The target is a DUF2442 domain-containing protein: MKFTETILDDEVKPVKVVKAELLSDFKIFLIFDDSHQQIVDFYDFLRFSKHESTRKFLNPALFQNFSIVNGNLNWNDYEMCFPIWDLYIGNIVK

The starting binder is a nanobody, numbered sequentially along its chain: DVQLVESGGGLVQPGGSLRLSCAASESIAGINILAWYRQGPGEQRELVAVINSGGDTAYADSVKGRFTISRDNAKNMVYLLMSNLRPEDTAVYYCNRNEREPWGQGTQVTVSS

The predicted pose of the binder on its target:
Amino acid sequence: MKFTETILDDEVKPVKVVKAELLSDFKIFLIFDDSHQQIVDFYDFLRFSKHESTRKFLNPALFQNFSIVNGNLNWNDYEMCFPIWDLYIGNIVK
Amino acid sequence: DVQLVESGGGLVQPGGSLRLSCAASESIAGINILAWYRQGPGEQRELVAVINSGGDTAYADSVKGRFTISRDNAKNMVYLLMSNLRPEDTAVYYCNRNEREPWGQGTQVTVSS
């Protein structure tokens, strides 16, 4: 393991998404492998984005086609994805 | 740590209603995820309903349309309104923040004729 590329504390376990359920057009209920639950609202992130590749997901038919890939949410082969810790704390708008 | 104390359980007939209460020892305004869980005889504890600080909710499929979770930040209370109760809803119900130890004592709900 290269310490300059990844630094992992021996006591810290990576979290993974194990369940993702669409609640409404842009809200997703998440359960992580440590049983942590979160509800994330993506609407403000999408509508304030200046990038067409992100804003296109304001179409609910496109947004609903997410999946869990490698323990994280994924849209359209990594066209849109989020840092796992942002999902975990429910704060994706930076 | 915040302590969460459940109450409001009891014996009720099928089709009846109950409201469970969860009293917090500290302000819940800063707590994002609060949830109700239940554990039936010989079963694992399962998530029933969840609510976040913005008032968004999610429910287990088995209770959708019958149960309503709510929170009152001013009173430091979380509620579970249960209606159209069925025998399979019989369980000890727990209030918790993201399945964190320690769990409270829970409150028993028994649905029987």

Every structure here is a prediction, and every effect on binding is computed from those models rather than measured.

With N52->D and E99->D, the binder's predicted hold on the target loosens. Both original residues sit at the fringe of the interface: N52 in CDR2 grazes target I39, and E99 in CDR3 grazes target S35 and Q37. The variant cannot be placed on the target with confidence, and such light contacts do little to explain why. The starting design remains the incumbent, the best so far and the base for the next step.

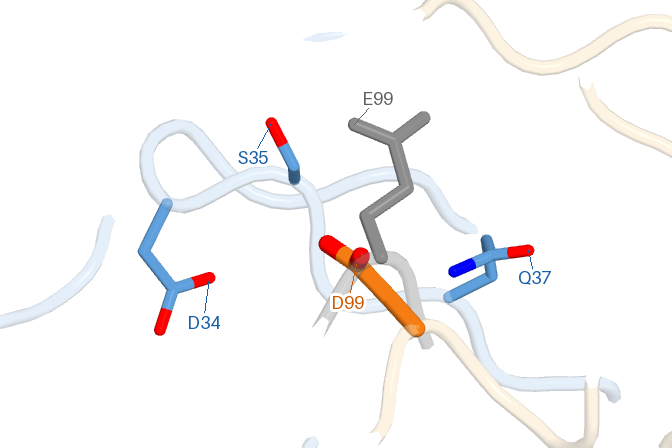
E99->D near target D34, S35 and Q37, with the old side chain in gray, the new one in orange and target residues in blue. The close-ups each come from a single predicted structure, whose polar contacts are dashed; the description keeps to bonds found in a majority of the models.

Here is the call for I33->Y with D56->Y: predicted binding is down. In the incumbent, CDR1's I33 rests against target Q37 and Q38, while CDR2's D56 lies against target K27 and I39 and forms a salt bridge with the lysine. The tyrosines remove that charge pairing and add bulky rings. Either could be why no reliable binding position emerges, and both edits are dropped.

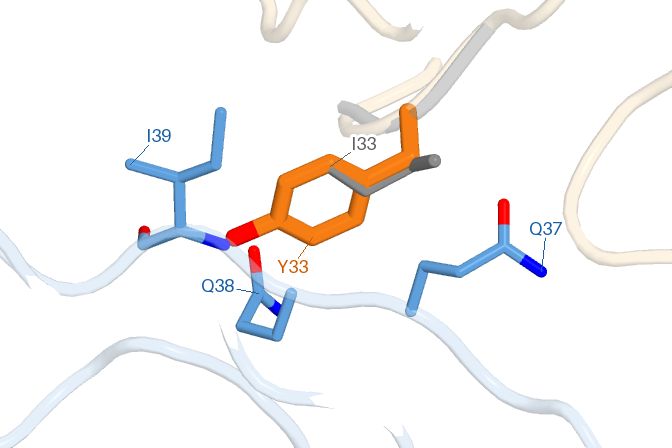
I33->Y laid onto the incumbent's pose, beside target Q37, Q38 and I39.

As a variant of the incumbent, D56->E with N98->R is a weaker predicted binder. N98 in CDR3 had hydrogen-bonded to target H36 and the backbone of target Q37, a close fit that a long arginine may be unable to copy. Glutamate keeps the charge at binder position 56 but holds it farther out. The new complex is too uncertain to inspect, and the incumbent stays.

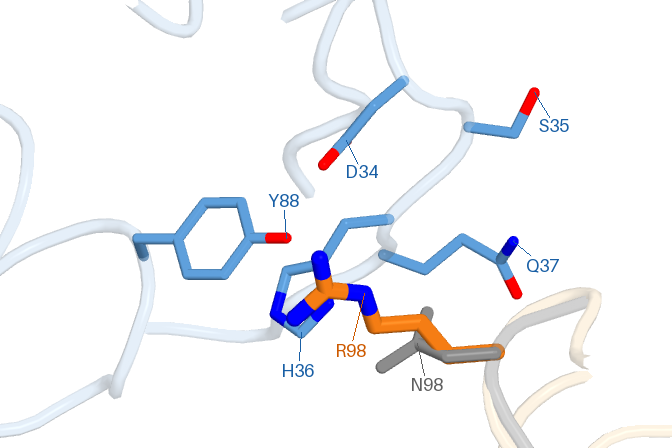
N98->R overlaid on the incumbent's pose, with target D34, S35, H36, Q37 and Y88.

Think of N52->W with A58->L as a downgrade to modelled binding. Both edits enlarge CDR2 side chains: N52 only brushes target I39, while A58 sits against target L23 and F29. Leucine suits such hydrophobic neighbors chemically, so a lack of room for it or for the tryptophan is one plausible problem. The variant finds no convincing placement and is set aside.

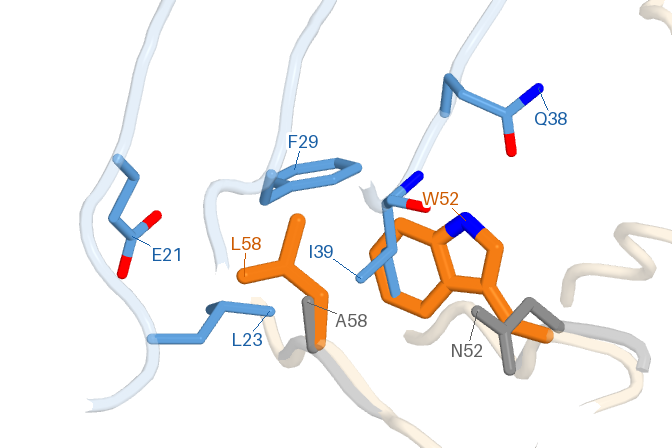
A58->L and N52->W on the incumbent's pose, among target E21, L23, F29, Q38 and I39.

Carrying D56->M and R97->L, the modelled complex appears more stable than the incumbent. Binder position 56 gives up its salt bridge with target K27, and the flexible methionine lies against target I39 and D41. Position 97 in CDR3 makes no consistent contact before or after.

The binder also shifts. Its framework residue L47 leaves target Q37 and picks up E21 and L23, its N32 moves a hydrogen bond from target Q38 to the backbone of Q37, and its Y37 loses a hydrogen bond to target Q37. A hydrophobic partner for target I39 may be the benefit, though removing the arginine could matter too. Both edits carry forward.

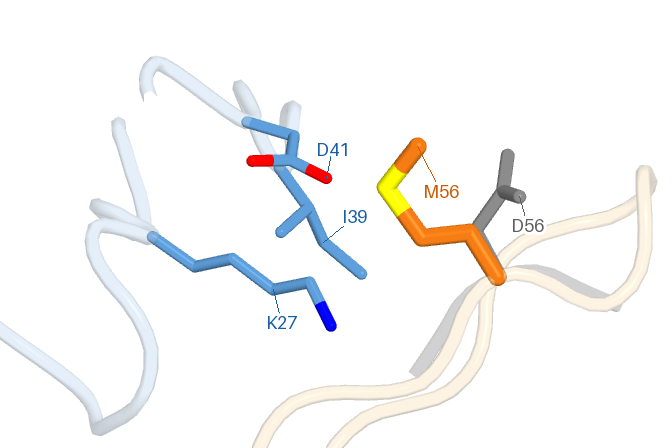
D56->M with target K27, I39 and D41, the old binder laid onto the new pose.

With N52->D and E101->G, the predicted association seems to improve. Binder position 52 stays peripheral, skimming target Q38 and I39 before and only I39 after, and position 101 in CDR3 has no lasting contact either way.

The main differences lie elsewhere. The backbone of binder L97 now hydrogen-bonds to target Q37, and binder E99 meets target K19. Hydrogen bonds from binder N32 and N98 to target Q37, and from binder T57 to target K27, disappear. Glycine may let CDR3 settle differently, but this step cannot separate the two edits. Both join the incumbent.

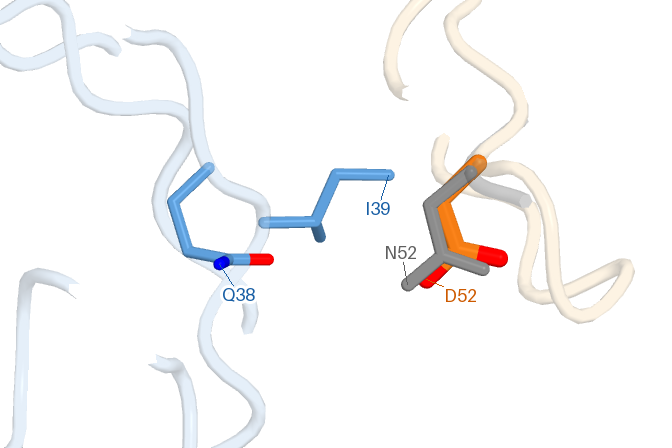
N52->D beside target Q38 and I39.

With I33->T and V50->H, the binder's computed grip loosens sharply. By now binder I33 touches target F29, Q37, Q38 and I39, and V50 in CDR2 shares F29 and I39 with it. Putting polar side chains over that hydrophobic patch probably costs good packing, although the model offers no trustworthy arrangement to check. Neither edit is kept.

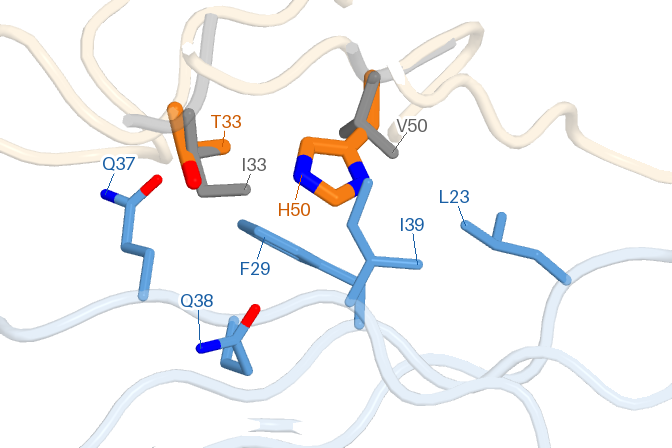
I33->T and V50->H superimposed on the incumbent's pose, with target L23, F29, Q37, Q38 and I39.

The call for D52->M with A58->D is that predicted binding is far down. Binder D52 hardly reaches target I39, whereas binder A58 nestles against target L23 and K27. An aspartate might seem a match for the lysine, but it would also bring charge up against the leucine, which may be the larger effect. The variant has no dependable pose, so the incumbent stands.

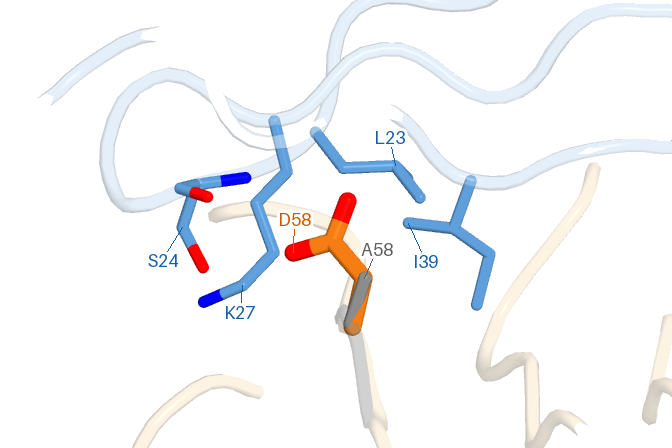
A58->D placed on the incumbent's pose, near target L23, S24, K27 and I39.

The variant with V50->I and I51->W is expected to be a much weaker binder than the incumbent. Binder V50 already fits against target F29 and I39, and its neighbor I51 makes only glancing contact with I39. Both replacements are hydrophobic but larger, so they may crowd the interface or distort CDR2. Where this variant would sit is unclear, and it is discarded.

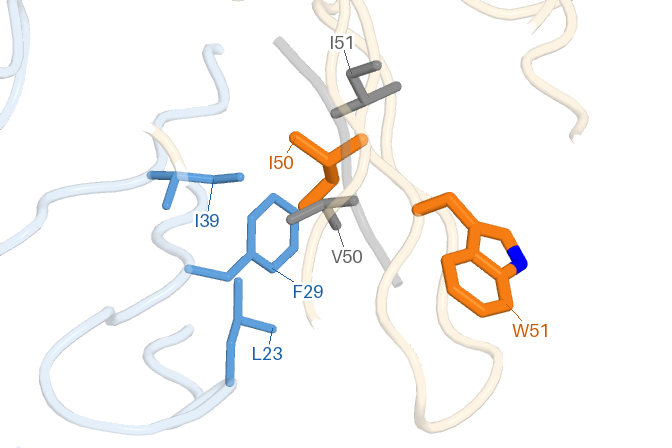
V50->I and I51->W with target L23, F29 and I39.

Think of T57->Q with R100->K as an upgrade to predicted binding. In CDR2, position 57 just brushes target K27 with either side chain. In CDR3, position 100 keeps its positive charge and trades faint contact with target V18 and D33 for faint contact with S35. These contacts do not explain the gain, but the pair becomes part of the incumbent.

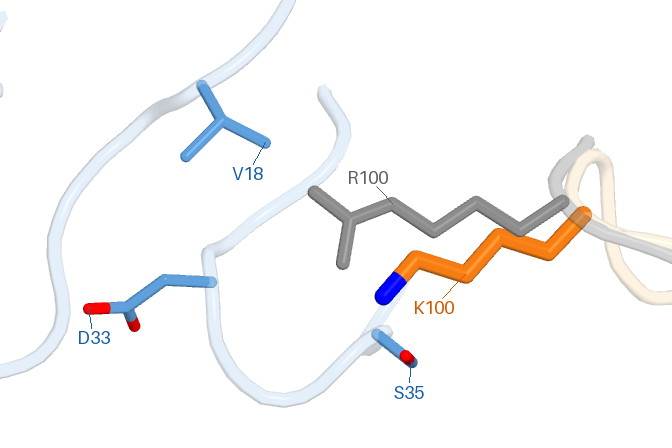
R100->K near target V18, D33 and S35.

Carrying N32->D and N98->W, the predicted complex appears far less stable than the incumbent. Both binder asparagines now touch target Q37 only lightly, with N32 also skirting Q38. A new charge or a large ring could disturb the nearby contacts around Q37, but with no reliable pose that remains a guess. The asparagines stay.

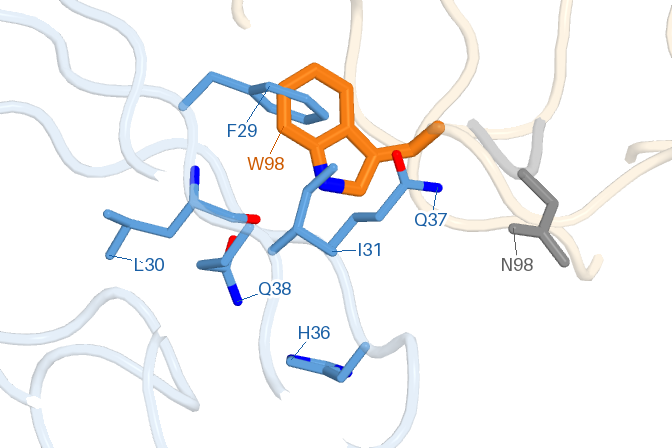
N98->W laid onto the incumbent's pose, among target F29, L30, I31, H36, Q37 and Q38.

With V50->A and E99->Y, the modelled association seems to hold. The binder's smaller A50 still reaches target F29 and I39. Binder E99 had a salt bridge with target K19 and leaned on I31; tyrosine loses the charge pairing but lies against both. Elsewhere, binder A58 gains contact with target I39 and binder K100 with target S35, while binder L47 loses target E21. New packing may offset the lost bridge. Without a clear gain, the incumbent is retained.

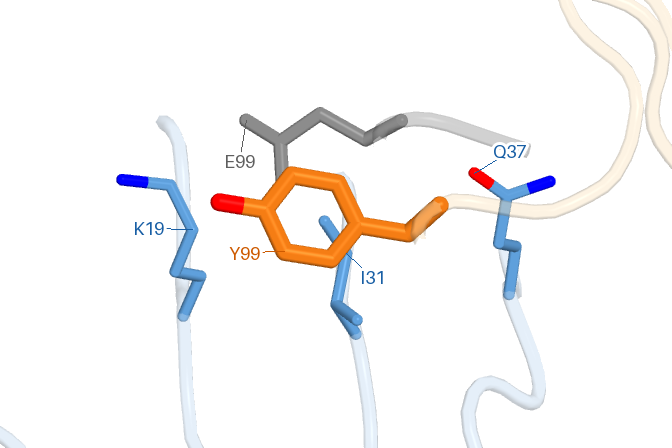
E99->Y with target K19, I31 and Q37.

With M56->D and L97->T, the binder's predicted hold slackens greatly. M56 had spanned target K27, I39 and D41, but aspartate keeps no stable contact and does not recover the starting design's salt bridge. Binder T97 preserves the backbone hydrogen bond to target Q37. That points to the lost methionine packing as the likelier cause, without clearing the threonine. Both edits are rejected.

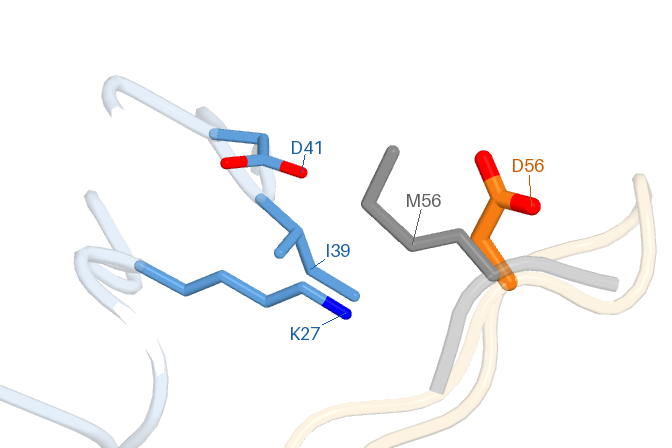
M56->D beside target K27, I39 and D41.

For I33->A with L97->F, the call is that computed binding is flat. Alanine at binder position 33 loses target F29, Q38 and I39, but still touches Q37 and hydrogen-bonds to it through its own backbone. Binder F97 keeps the backbone bond to Q37 as well. Binder N32 gains contact with target H36 and a hydrogen bond to the Q37 backbone, binder A58 gains target I39, and binder K64 loses its packing with target S24. The gains and losses may simply cancel, and the incumbent is unchanged.

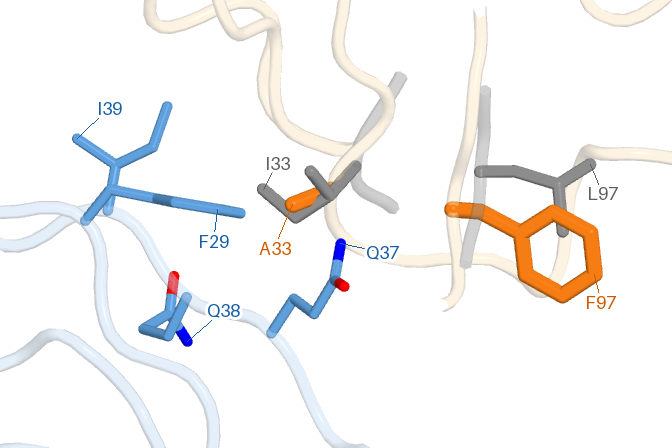
I33->A and L97->F with target F29, Q37, Q38 and I39.

As a variant of the incumbent, I33->M with Y59->I is a far weaker binder in the prediction. Methionine replaces the compact, branched side chain that meets target F29 and Q37 through I39. Y59 in CDR2 hydrogen-bonds to target S24 through its backbone, which isoleucine could do in principle, so any harm there may come from altered local structure. No credible pose is available to decide between these causes, and neither edit survives.

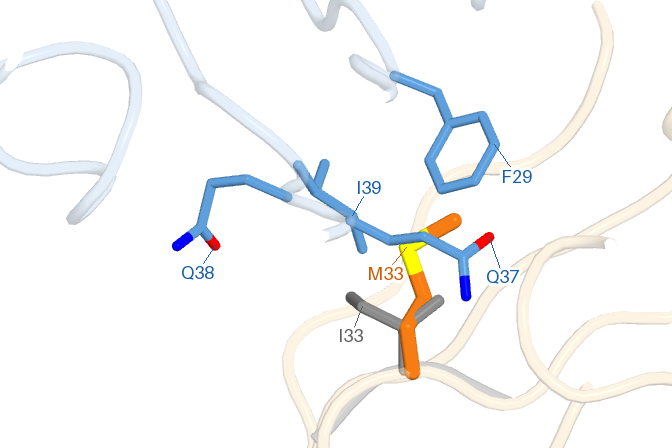
I33->M overlaid on the incumbent's pose, against target F29, Q37, Q38 and I39.

Think of D52->S with Q57->W as a major downgrade to expected binding. The two CDR2 residues make only marginal contact, D52 with target I39 and Q57 with target K27. Tryptophan may be too bulky here, but the variant's placement is uncertain and the old contacts do not account for so large a drop. The incumbent carries on.

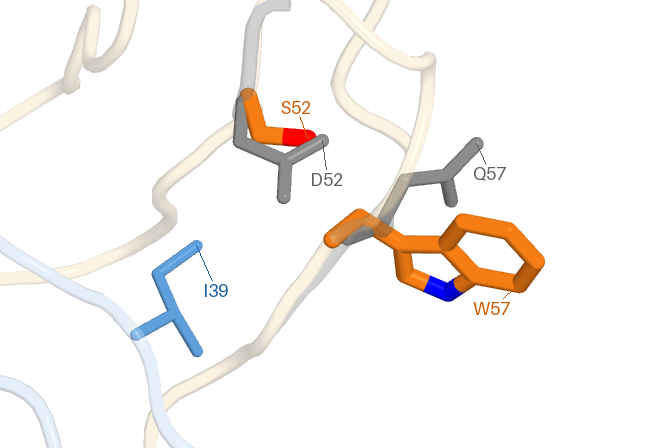
Q57->W and D52->S on the incumbent's pose, near target I39.

Carrying I51->V and L97->N, the modelled complex appears much less stable than the incumbent. The binder adopts a different pose in which neither position keeps a consistent contact. Position 51 loses its light touch on target I39, and position 97 loses its backbone hydrogen bond to target Q37. The original side chains may help hold their loops in shape, and both are retained.

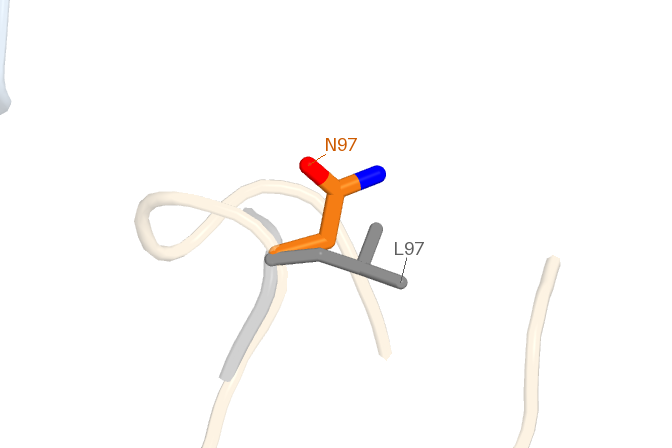
L97->N with the old binder laid onto the new pose and no target residue close enough to draw.

The best design overall combines N52->D, D56->M, T57->Q, R97->L, R100->K and E101->G. It is predicted to bind far better than the start, with moderate confidence in the modelled interface.

Its sequence is: DVQLVESGGGLVQPGGSLRLSCAASESIAGINILAWYRQGPGEQRELVAVIDSGGMQAYADSVKGRFTISRDNAKNMVYLLMSNLRPEDTAVYYCNLNEKGPWGQGTQVTVSS

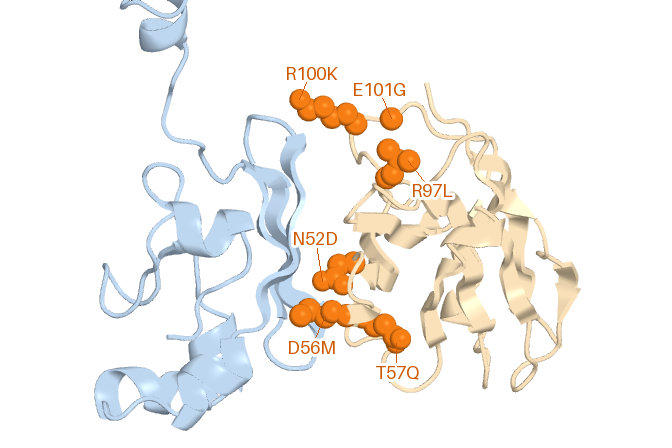
The whole final complex, with the target in pale blue, the binder in pale orange and the side chains that differ from the start as orange spheres.

The predictions favor a binder that covers the target's hydrophobic strand residues L23, F29 and I39 with modestly sized nonpolar side chains. Binder I33, L47, V50 and A58 do that job, and methionine at 56 extends the cover across target K27, I39 and D41. Alanine is tolerated at 33 or 50 in the pairs tried, whereas every variant with a larger or more polar residue at 33, 50 or 58 fares worse.

Around that patch, the favored design has backbone hydrogen bonds from binder Y59 to target S24 and from binder L97 to target Q37, plus salt bridges from binder K64 to target D25 and from binder E99 to target K19. Position 97 seems best served by a hydrophobic residue such as leucine or phenylalanine, while 99 can take glutamate or tyrosine.

Because all edits come in pairs, these preferences are inferences. With that caveat, the models argue against crowding the central patch, placing acidic residues at binder positions 56 or 58, and putting tryptophan at lightly touching positions such as 51, 52, 57 and 98.